Researcher: A surface of strands, helices and loops, with greasy side chains lying among charged ones, poses a problem: a binder must cover the grease without stranding a charge away from water. Our target is a putative pre-16S rRNA nuclease from Bacteroidota, and the binder is a nanobody, numbered sequentially along its chain.

Target: MSYFVALDVGGKRTGIAITDELNIIASGLTTVATDELIPFLQQLQHDKAFNTIVLGKPLGLDGKATDATAIVNQVSQKIKHQFPEVLIDYVDERFTSKLAMQAMVASGMSKKKRRKKETIDEVSATLILQTYLEQNR

Starting nanobody: QVKLEESGGGLVQAGGSLRLSCAASGSLSSFNAVGWFRQAPGKEREFVADIHSNNGRTYYADSVKGRFTIYRDNYKNTVYLQMNSLKPEDTAVYYCNAKKRGEPGGYWGQGTQVTVSS

A model of the two together, with the target as the first chain:
């Protein structure tokens, strides 16, 4: 069985989510420094073999590239190079990042106030992965 | 069993053009991504370009952007790599690769040699 992994890539930090073995449920895994992402994925491949990485594609509302798009593209190329057997797929992040922030405001600050920006990144990655699973049933 | 077969490689002078083809025994539109990797002697295999079945979006390695174009012809069940302004550093075996969501390893062709002479 192989896992699906989602990444919410930022310039400094990347939020990471993973599925269960049956690829039904997405859950947050961790947040890592973006410059440590490749070593992290290499170790994760050893521990929980994955065959698909899902990236949020951060386009502006007009569909044009932004600065965040360039960072995602650079990371995507590195992953394609290092993991040639893994499918890299994408979800339009224009809506998932906003939903992650809204979910944090509605529930996360009142339930567990100790959480930080890492929690936001993990929620966003989880929403990316859940959106992908729903879109590709 | 899906088989991928590359063609269109050969010897060309620097500045020239070639078009590679990747044909499949099954429908290429059933794959989530179809693309090209290359491997020069003594070097690791590197990503070149791919095209995704949703929306037809394309992605390129920086080293080939602006010179190479990937496109799909669903009628012919073929993915093409148009390579223009070829350089000696483009010399490599070019492999077609196709991936489906949820399947490990992907599918690989046997490769086609591209040699760019000075």
């Amino acid at each position: 069985m192989s896992y699906f992994v989602a990444l919410d890539v930022g310039g400094k930090r990347t939020g990471i989510a993973i599925t269960d073995e049956l690829n039904i449920i997405a859950s947050g895994l961790t947040t890592v420094a973006t410059d440590e992402l490749i070593p992290f994925l290499q170790q994760l491949q050893h521990d929980k073999a994955f065959n698909t990485i899902v990236l949020g594609k951060p386009l502006g509302l007009d569909g044009k590239a932004t600065d965040a798009t360039a960072i995602v593209n650079q990371v995507s190329q590195k992953i394609k190079h290092q993991f040639p057997e893994v499918l890299i797929d994408y979800v339009d992040e224009r809506f998932t990042s906003k939903l992650a922030m809204q979910a944090m405001v509605a529930s996360g600050m009142s339930k567990k106030k100790r959480r930080k920006k890492e929690t936001i990144d993990e929620v966003s990655a989880t929403l990316i992965l859940q959106t992908y699973l729903e879109q590709n049933r | 069993q899906v088989k991928l077969e590359e063609s269109g490689g050969g010897l060309v002078q620097a500045g020239g053009s070639l078009r590679l083809s990747c044909a499949a025994s099954g429908s290429l539109s059933s794959f989530n991504a179809v693309g090209w990797f290359r491997q020069a002697p003594g070097k690791e295999r590197e990503f070149v370009a791919d095209i995704h079945s949703n929306n037809g979006r394309t992605y390129y390695a920086d080293s080939v952007k602006g010179r190479f174009t990937i496109y799909r012809d669903n009628y012919k069940n073929t993915v093409y790599l148009q390579m223009n302004s070829l350089k000696p550093e483009d010399t490599a075996v070019y492999y077609c690769n196709a991936k489906k969501r949820g399947e490990p390893g992907g599918y690989w062709g046997q490769g086609t040699q591209v040699t760019v002479s000075s």

Modeller: Every structure and binding outcome here is computed, and none is measured. Each trial is compared with the working design, which changes only when a variant ranks higher.

Researcher: What does D50S/R57K do in the nanobody's CDR2?

Modeller: It ranks far lower, with no reliable pose. Binder D50 forms a salt bridge with target K80, which neutral serine cannot replace. Binder R57 lies against the target's K57, and lysine keeps that like charge. The lost bridge is the likelier cause.

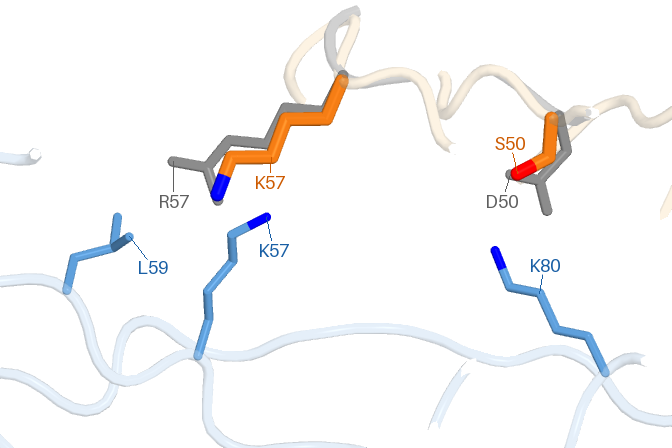
D50S/R57K overlaid on the earlier pose near target K57 and K80, with old side chains gray, new ones orange and target residues blue. These views use one predicted model apiece and draw its polar contacts as dashes; the text goes by what most predictions agree on, which may be fewer bonds.

Researcher: And D50Y/G102A, which reaches into CDR3?

Modeller: The modelled interaction gets much weaker, and the placement becomes uncertain. Tyrosine removes the charge facing target K80, while alanine adds a methyl where the binder's backbone hydrogen-bonds to target N51. Either could matter.

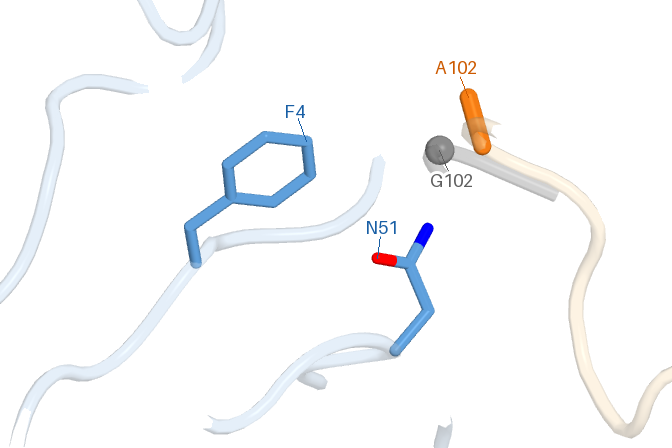
G102A overlaid on the earlier pose, near target F4 and N51.

Researcher: How about D50P/P104Y?

Modeller: That pair is predicted to be very harmful, leaving no dependable pose. Binder P104 only grazes target N51, whereas proline at 50 gives up the salt bridge and may distort its own strand.

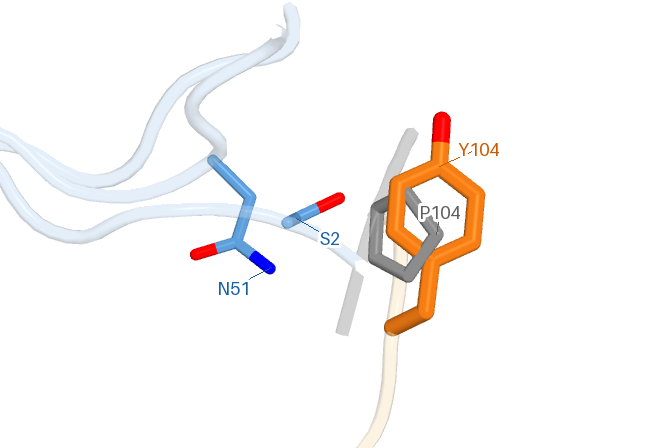
P104Y overlaid on the earlier pose, near target S2 and N51.

Researcher: What about A33G, in CDR1, with G102A?

Modeller: It ranks far lower, and the contacts don't explain why. Binder position 33 still brushes target L87. A102 keeps the backbone bond to target N51 and adds contact with F4, while binder H52 gains a bond to target I88's backbone.

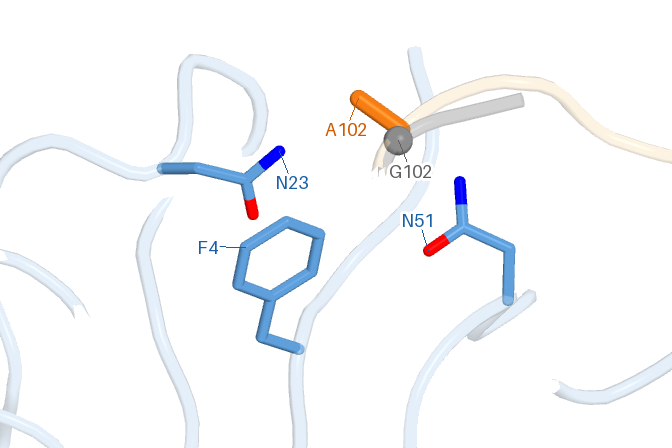
G102A beside target F4, N23 and N51.

Researcher: Suppose the CDR2 charges trade places, D50R/R57D?

Modeller: Binding is much less likely by the model, which cannot place the nanobody with confidence. Aspartate might suit target K57, but arginine would confront target K80 with another positive charge.

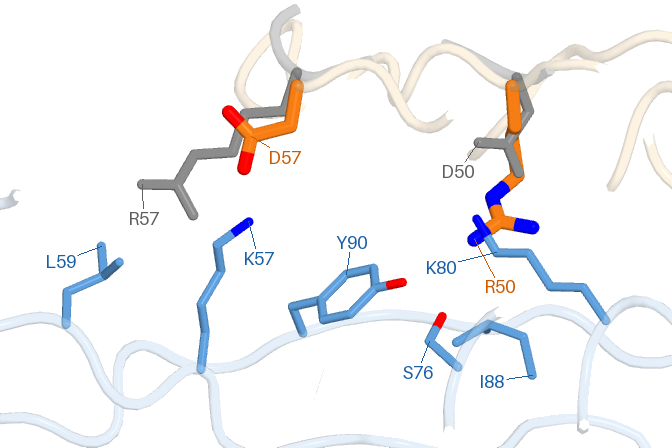
D50R/R57D overlaid on the earlier pose, near target K57, K80 and Y90.

Researcher: What happens with N32Y/H52I?

Modeller: It is predicted to bind far worse, with no trustworthy pose. Binder N32 rests on target L87, and binder H52 on target Y90. Tyrosine may be too bulky, or isoleucine a poor stand-in for a flat, polar ring.

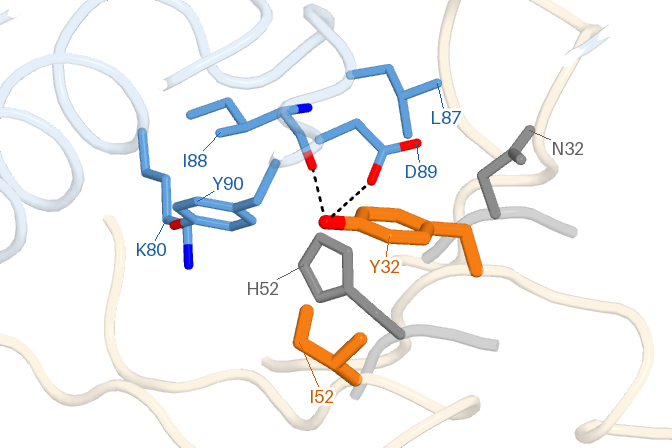
N32Y/H52I near target K80, L87 and Y90.

Researcher: And N32T/D50E?

Modeller: This is predicted to be harmless, but brings no gain and is not kept. Threonine still meets target L87, glutamate preserves the bridge to K80, and binder H52 adds contact with target D89. Position 50 apparently tolerates extra length when the charge stays.

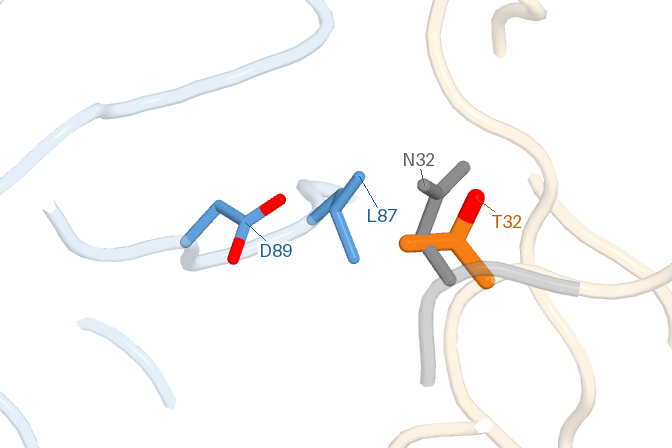
N32T beside target L87 and D89.

Researcher: What does Y59R/G105L give?

Modeller: A far lower ranking and no convincing pose. Binder Y59 lies against target Y90, and arginine would replace that ring with a positive charge near target lysines. Leucine could also strain CDR3, where G105 only skims target E85.

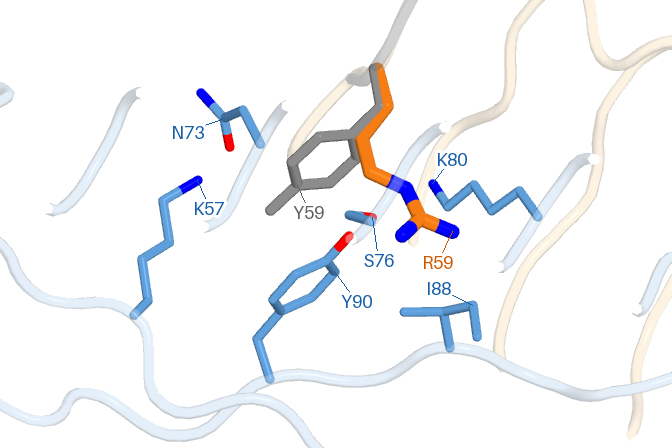
Y59R overlaid on the earlier pose, near target K57, K80 and Y90.

Researcher: How does H52W/R101F fare?

Modeller: The modelled interaction gets much weaker, with no settled placement. Binder H52 touches target Y90, and R101 stretches across target F4, L87, Y132 and N136. Aromatic rings suit such neighbours in principle, but one or both may not fit.

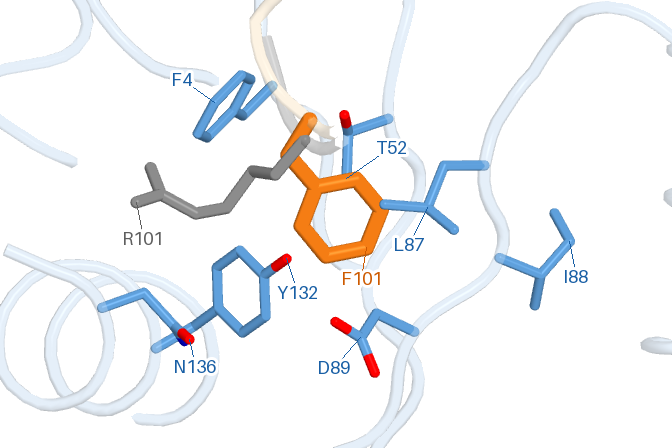
R101F overlaid on the earlier pose, near target F4, L87, Y132 and N136.

Researcher: And R101P/G105D, both in CDR3?

Modeller: It ranks lower. Proline keeps contact with target F4, L87 and Y132 but misses N136, and aspartate sits at the fringe of the likewise negative target E85. Either may outweigh the new hydrogen bonds to target T52, K80 and D89.

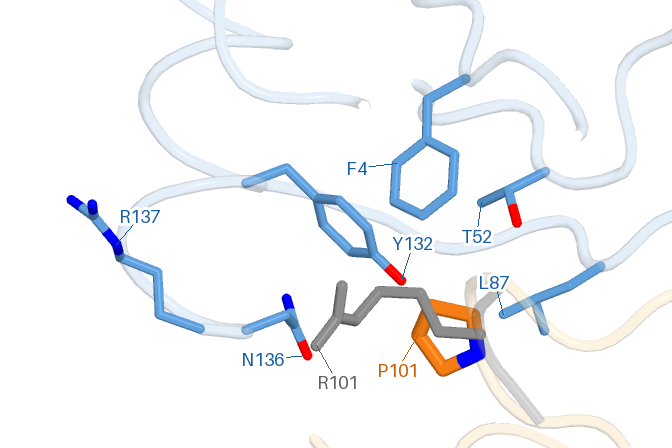
R101P near target F4, L87, Y132 and N136.

Researcher: What about N32V/G106A?

Modeller: It is predicted to bind better and becomes the working design. Valine replaces a polar amide against target L87, a plausible hydrophobic match. Binder G106 hardly reaches target E85, but alanine sits against it and hydrogen-bonds to it through the backbone. Binder N97 gains a bond to target P84's backbone, though R101 leaves F4. The two substitutions cannot be credited separately.

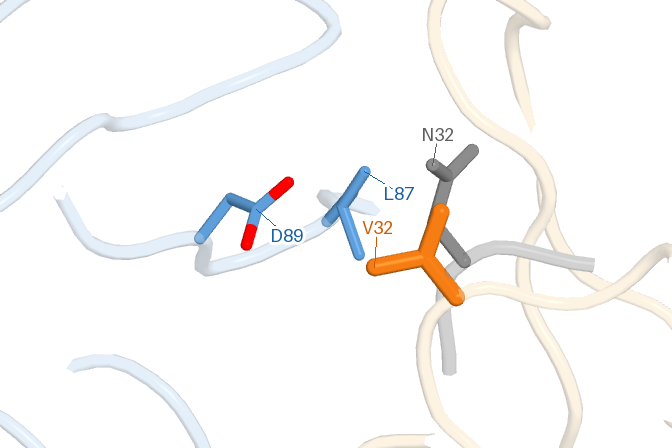
N32V beside target L87 and D89.

Researcher: From there, what does D50S/H52Y do?

Modeller: By the model it is far less likely to bind, and the pose becomes unreliable. Binder D50 and H52 both engage target K80 in the working design. Tyrosine can still hydrogen-bond, but serine cannot balance the charge, so I suspect position 50.

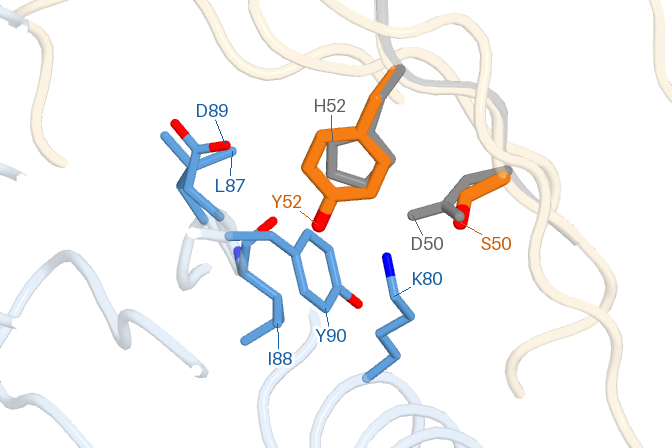
D50S/H52Y overlaid on the earlier pose, near target K80 and Y90.

Researcher: And K99F/P104N?

Modeller: The ranking is about level, so the working design stays. Phenylalanine covers target E85, V86 and L87 as lysine does, but loses the bond to P84's backbone. Asparagine trades proline's contact with target M1 for bonds to S2 and N51. Binder D62, N97 and A106 also lose contacts, so gains and losses may cancel.

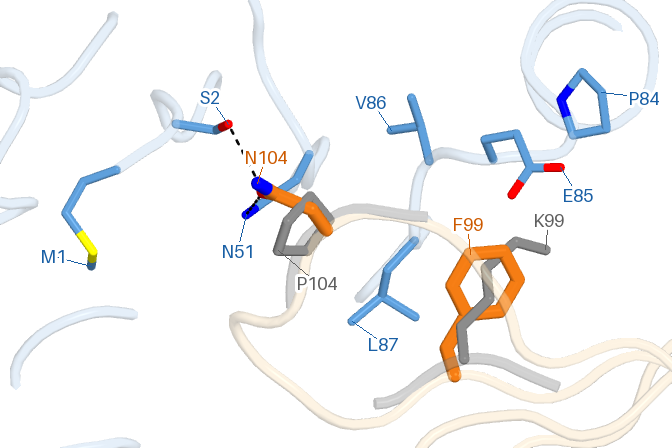
K99F/P104N near target S2, N51, P84 and L87.

Researcher: What comes of G102L/A106R?

Modeller: It is predicted to bind much worse. Leucine reaches target F4, Y132, N136 and R137, where glycine makes only glancing contacts. Arginine holds on to target E85 but approaches the positive K80. The nanobody shifts, and its H52 and Y59 both leave target Y90, perhaps displaced by the added bulk.

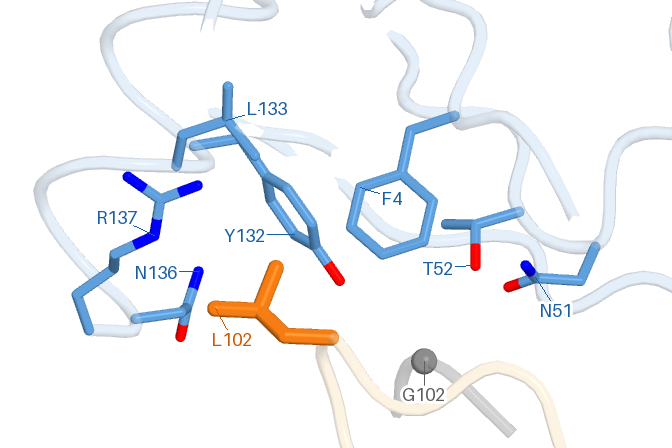
G102L near target F4, Y132, N136 and R137.

Researcher: How about H52Y/R101L?

Modeller: The modelled interaction gets stronger, and this becomes the working design. Tyrosine keeps histidine's bond to target K80 and contact with Y90, while also lying along I88 and D89 and bonding to I88's backbone. Binder R101 had come to salt-bridge target D89 and hydrogen-bond Y132 and N136. Leucine gives up those bonds but nestles among F4, L87, Y132 and N136, a largely hydrophobic patch. Since H52Y also appears in the poorly ranked D50S pair, tyrosine seems unable to make up for a missing acid.

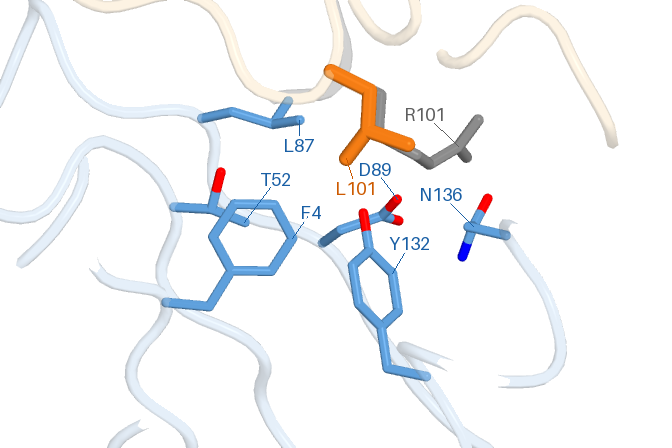
R101L near target F4, L87, Y132 and N136.

Researcher: And Y52H/A106G?

Modeller: Those reversions are predicted to be harmful, so they are not kept. Histidine touches target D89 and Y90 and bonds to D89, but loses the bonds to K80 and I88. Glycine has no lasting target contact, and binder N97 lets go of P84, although binder G105 gains a backbone bond with E85. This supports Y52 and A106 as a pair.

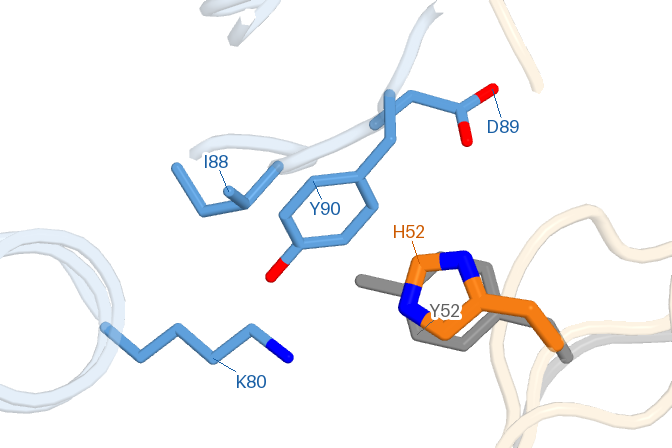
Y52H near target K80, I88, D89 and Y90.

Researcher: Which design comes out best overall?

Modeller: The one carrying N32V/H52Y/R101L/G106A, which ranks far higher than the start and has a confidently predicted interface.

Final nanobody: QVKLEESGGGLVQAGGSLRLSCAASGSLSSFVAVGWFRQAPGKEREFVADIYSNNGRTYYADSVKGRFTIYRDNYKNTVYLQMNSLKPEDTAVYYCNAKKLGEPGAYWGQGTQVTVSS

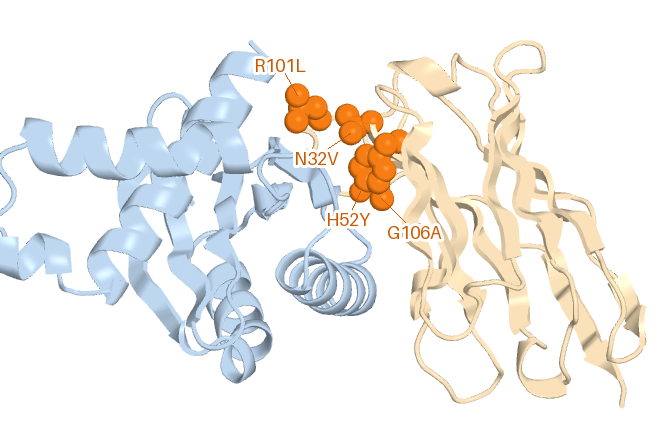
The final complex, target pale blue and binder pale orange, with side chains that differ from the start as orange spheres.

Researcher: So what does this target want from a binder?

Modeller: The predictions favor an acid at binder position 50, facing target K80. They favor tyrosines at 52 and 59 against the strand bearing target Y90, and moderate aliphatic side chains by target L87, valine at 32 and leucine at 101. Alanine at 106 suits target E85, with binder 97 and 99 bonding to P84's backbone. Framework residues complete the interface: F37 and W108 on target P84, F47 on K80 and H81, and D62 on Q77.

The predictions argue most consistently against losing the acid at 50. Enlarging binder G102 also looks risky, as do a large ring at 32, tryptophan at 52 and new positive charges near target K80. All these substitutions come in pairs, so each single-position preference remains an inference.